# A nanobody against a helix-turn-helix protein

Look first at one serine on our target, a helix-turn-helix protein. It sits on a helix between an isoleucine and an alanine, a small polar foothold in a largely hydrophobic patch. Our binder is a nanobody, and we number both chains sequentially.

The target: MATTPSALPEAVLAAISAGKNIIRAYREHLGYAIEDVAVTSGLTVEEIELIETGHRFDKGYRDRLARALGLPEGTFVEDSDIPDAA

The starting nanobody: QVQLVESGGGLVQAGGTLKLSCAASGSGAIILILAWYRQAPGKQRELVASITDSGRTYYADSVKGRFTISKDNAENTLYLRMNSLKPEDTAVYYCKALFYFGNPFRFYWGQGTQVTVSS

Modelled complex:
Amino acid sequence: MATTPSALPEAVLAAISAGKNIIRAYREHLGYAIEDVAVTSGLTVEEIELIETGHRFDKGYRDRLARALGLPEGTFVEDSDIPDAA
Amino acid sequence: QVQLVESGGGLVQAGGTLKLSCAASGSGAIILILAWYRQAPGKQRELVASITDSGRTYYADSVKGRFTISKDNAENTLYLRMNSLKPEDTAVYYCKALFYFGNPFRFYWGQGTQVTVSS
């Protein structure tokens, strides 16, 4: 076995490695337009664009995006979502 | 727990060479991507180069042919060899890592190391 089982599809990993936001990389890999995700998530196109360009939104918005993409909640965790080790 | 520490920055004359290092330490989580970013005064932070767990590399057009990214899996260390440096390369250089902890993915940043290229 040459690789650890990938947590991400290879195309998603390649896109992220070239600088693409992880949420955008997943969305595009699955073939969804922002408008499709807006309908299923209840977020506006503008909110999704801001999240995909690195603007910070709360965990609830990111969890709604994960669910809209068919992914488990918690997939798009940020440092601010996880308590300090202390 | 996860820590990224950059080193190797400094002052160098145009045309010179520097080698940056980023030592990664922490849990037994899988590191999927290691990358170098830079931020010049008054500019947005930009991706310089990246390397995936499988060894796939990416370079920004502005550094292709001059910079080389590499990693040492035994040492958990990321490198950036910078040749033919230009004043435009002056910036704080940051190491960034994407870790996988089962379900969640986590990005971590280093503190940065200053690179200054004098004309």

That serine is target S17, and the binder's S50 hydrogen-bonds to its backbone. CDR2 lies along this helix, while CDR3 reaches target I22 and the neighboring loops. All the structures and binding effects here come from computation, and none has been tested at the bench. We compare each mutant with the working design, the best one so far.

## CDR2 and the target helix

With Y58L, predicted binding to the target is reduced. The binder's tyrosine rests against target A18, but with leucine the model finds no reliable binding arrangement. Hydrophobicity alone seems insufficient here, and Y58 stays.

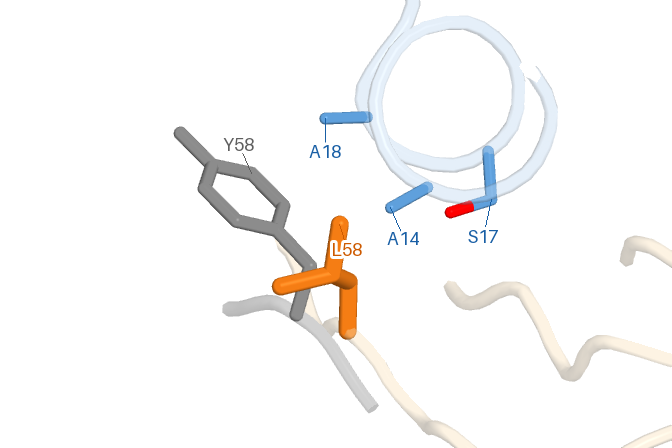
Y58L beside target A14, S17 and A18, with the old side chain in gray, the new one in orange and target residues in blue. Here and below, any dashes link polar atoms that lie close in one sampled model; some don't hold up in repeat predictions, and the text doesn't count them.

Under T52S and L98Q together, the interface is predicted to weaken. T52 lies against target L13, and L98, in CDR3, grazes target L8 and I16. The mutant has no dependable docked structure. Losing a methyl group or putting an amide near hydrophobic residues could each hurt. We cannot separate them, and we keep neither.

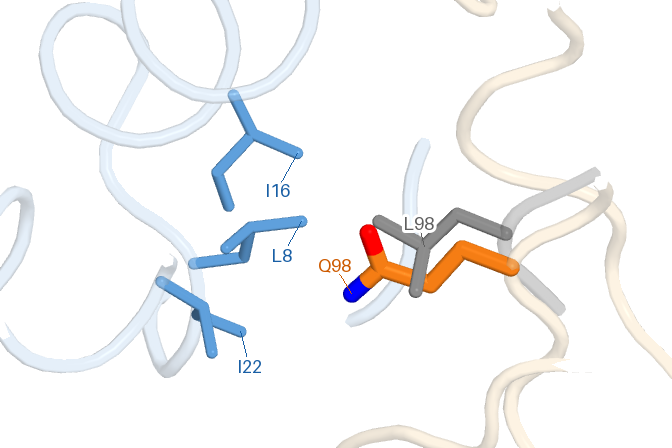
L98Q with target L8, I16 and I22.

The T52I and R56G mutant keeps about the same predicted affinity. Isoleucine continues to touch target L13. Glycine gives up the arginine's salt bridge to target E10 and its packing on A14, while the binder's S54 gains a hydrogen bond to E10. Gains and losses may cancel, and the working design is unchanged.

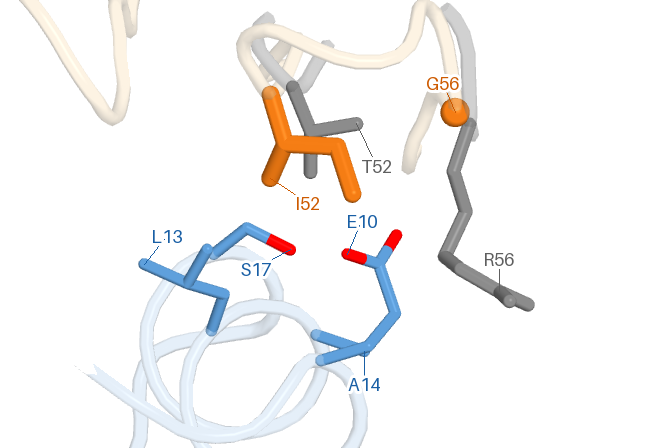
T52I and R56G with target E10, L13, A14 and S17.

With Y58I in place, the binder appears in the model to underperform the working design. The ring's contact with target A18 gives way to an uncertain placement of the whole nanobody. Branching the side chain differently from leucine does not help, so we drop this edit.

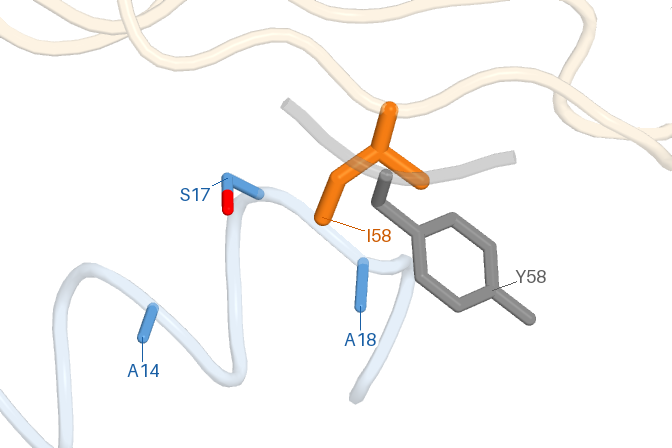
Y58I with target A14, S17 and A18.

When Y58P is applied, contact with the target is expected to weaken. Again, no convincing complex emerges. Proline removes the ring that meets target A18 and may also strain the binder's strand. We retain tyrosine.

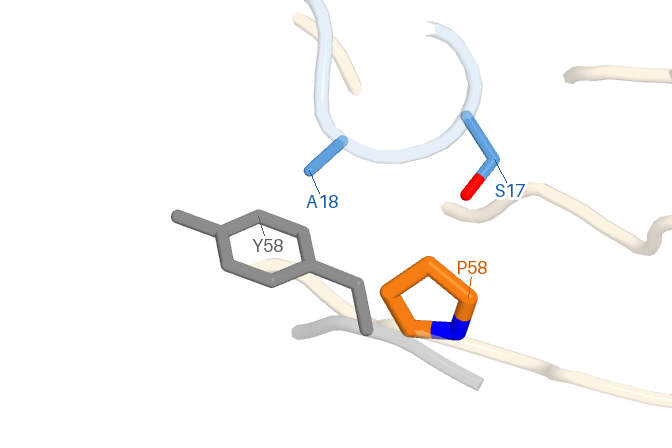
Y58P with target S17 and A18.

After T52V, predicted binding is essentially unchanged. Valine swaps threonine's hydroxyl for a methyl and leans on the same target L13. The hydroxyl therefore looks dispensable, but with no gain we leave the edit behind.

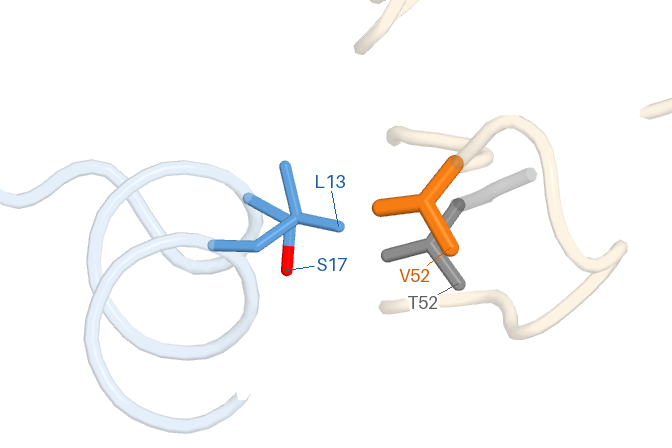
T52V with target L13 and S17.

Under S54T and Y58N, the modeled interface becomes neither stronger nor weaker. T54 only brushes target E10 and L13. N58 packs against target S17 and A18 and hydrogen-bonds to S17, while the binder's L32 picks up target A7. Perhaps that hydrogen bond makes up for the missing ring, which leucine, isoleucine and proline side chains cannot do. The paired edit leaves this uncertain, and neither is carried forward.

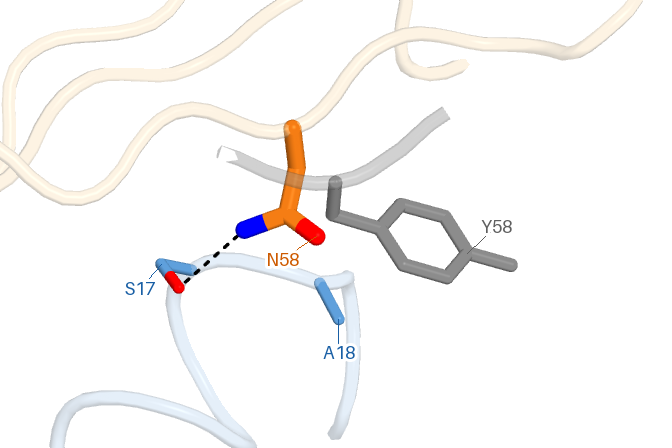
Y58N with target S17 and A18.

## Across the CDR loops

The P104R mutant gains predicted affinity. At this CDR3 position, proline and arginine both just skim target G74, T75 and V77, so the contacts do not explain the result. Removing proline might let the loop settle more comfortably. This becomes the working design.

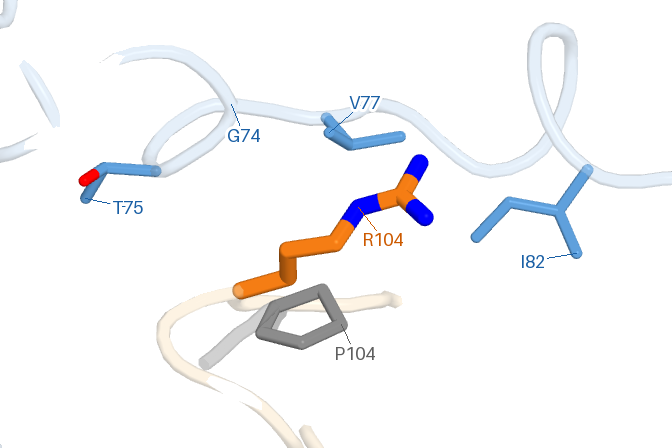
P104R with target G74, T75, V77 and I82.

With T52I in place, now alone and on that new background, the binder is predicted to outbind the working design. Where threonine meets target L13, isoleucine covers E10, L13 and A14. The binder's L32 also reaches L13, and its F105 gains a backbone hydrogen bond with target V77, although R56 loses its salt bridge to E10.

We can infer that a hydrophobic side chain longer than valine fills this space better. The earlier isoleucine mutant lacks both R56 and R104, so context may matter. We keep T52I.

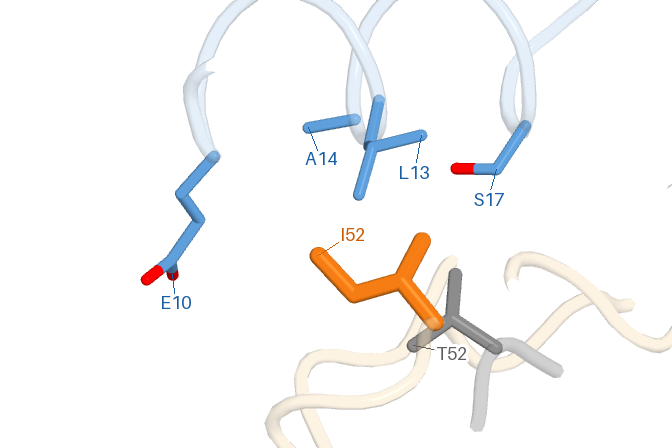
T52I with target E10, L13, A14 and S17.

When L34M and F99V are applied, the modeled interaction strengthens. Neither position, in CDR1 and CDR3 respectively, holds a lasting contact with the target before or after. The binder's L98, however, now packs against target I16, suggesting an indirect effect on loop position. We carry both edits forward without knowing which is responsible.

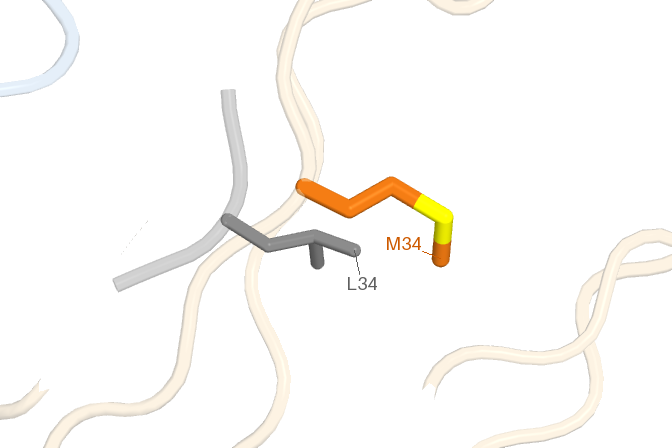
L34M, with no target residue close enough to draw.

After Y100D and N103G, predicted binding is improved. Both lie in CDR3. Aspartate retains only a faint touch of target A7, where tyrosine packs, and glycine grazes target T75 much as asparagine does. These contacts offer no explanation, though glycine could ease a turn in the loop. The pair joins the working design.

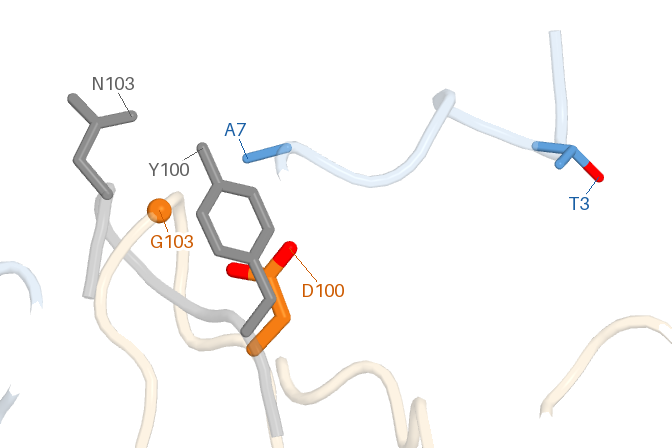
Y100D and N103G with target T3 and A7.

## CDR3, CDR1 and the hydrophobic patch

Under F105I, the interface is predicted to become much weaker. This CDR3 phenylalanine nestles against target A7, L8, I22 and T75, and its backbone hydrogen-bonds to those of T75 and V77. Isoleucine keeps only the packing on L8 and I22. The binder's L98 also loses target I22, and its F107 loses target I16. The broad ring probably seats the whole loop, so F105 stays.

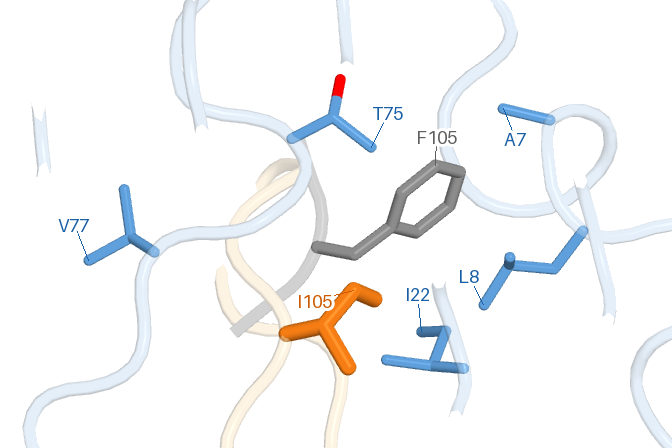
F105I with target A7, L8, I22, T75 and V77.

The I30A mutant holds roughly the same predicted affinity. This CDR1 position touches target T4 in the starting design, but by now neither isoleucine nor alanine makes a steady contact. There is apparently little to lose, and we do not adopt the edit.

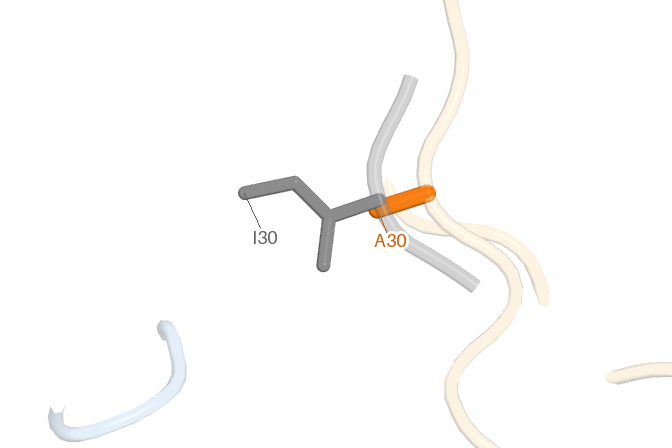
I30A, with no target residue near enough to show.

With F107L in place, the modeled binder falls far short of the working design. The CDR3 ring presses against target I16 and I22, whereas leucine merely brushes target V77, E78 and D79. Though still hydrophobic, it seems to lack the reach or flat shape needed to stay on the patch. We keep F107.

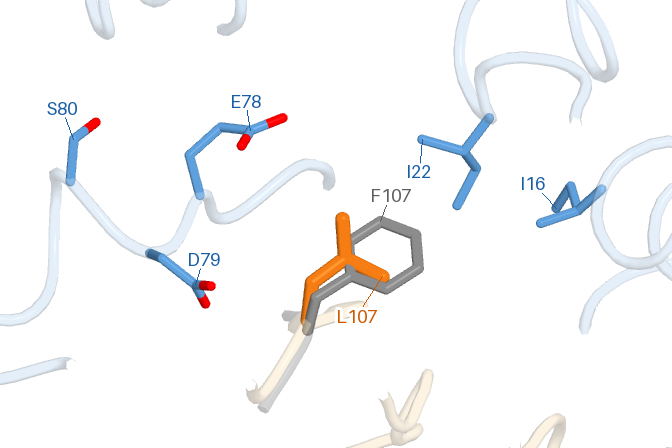
F107L with target I16, I22, E78, D79 and S80.

When S50N and F105Q are applied, binding is expected to weaken sharply. No credible complex remains to preserve the hydrogen bond from S50, in CDR2, to the backbone of target S17, or the packing and backbone bonds of F105. Asparagine may crowd the helix, and glutamine is a polar substitute in a hydrophobic niche. We cannot apportion the loss, and both edits are discarded.

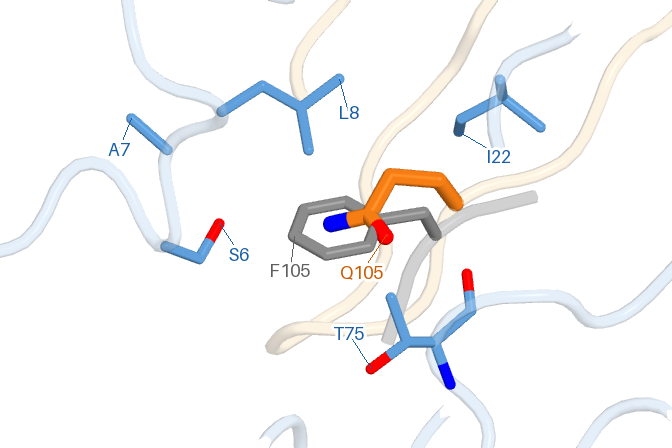
F105Q with target S6, A7, L8, I22 and T75.

After G28D, predicted binding stays about the same. Neither glycine nor aspartate at this CDR1 position engages the target steadily, so the added charge presumably has no partner there. The working design stands.

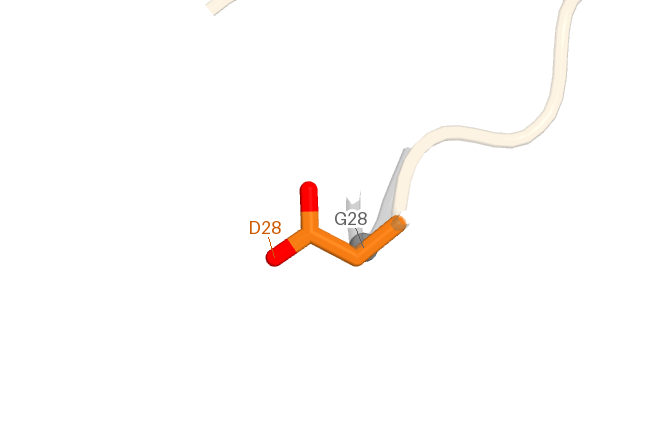
G28D, with no target residue within drawing range.

## What this target wants

The best design overall carries L34M, T52I, F99V, Y100D, N103G and P104R. Its predicted binding is far better than at the start, although confidence in the modeled interface is only moderate.

Its sequence: QVQLVESGGGLVQAGGTLKLSCAASGSGAIILIMAWYRQAPGKQRELVASIIDSGRTYYADSVKGRFTISKDNAENTLYLRMNSLKPEDTAVYYCKALVDFGGRFRFYWGQGTQVTVSS

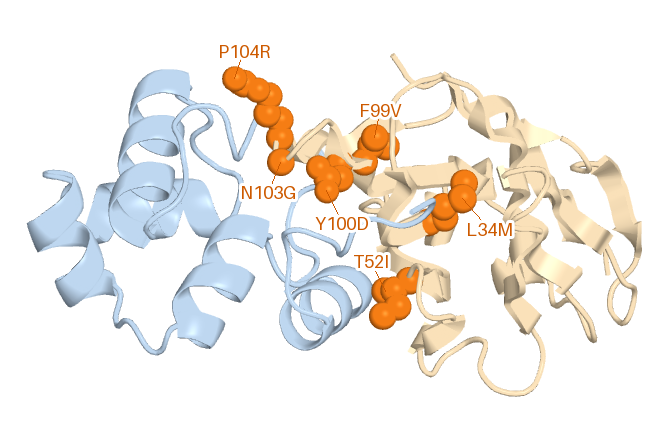
The final complex, with the target in pale blue, the binder in pale orange and side chains that differ from the start as orange spheres.

Above all, the predictions favor phenylalanine at binder positions 105 and 107, covering the target's hydrophobic patch around L8, I16 and I22. L98 packs alongside them, and the CDR3 backbone pairs with target T75 and V77.

Along the helix, they favor isoleucine at binder position 52 against target L13, and tyrosine at 58 over target A18, with asparagine a possible alternative. The binder's I33 packing and its S50 hydrogen bond to target S17 persist, though neither is tested alone. Target E10 can take a hydrogen bond from the binder's S54, and its salt bridge appears dispensable.

At the margins, the models favor arginine over proline at binder position 104, and tolerate change at 28 and 30. What they advise against is trading the rings at 58, 105 and 107 for aliphatic side chains: at these positions, being hydrophobic does not appear to be enough.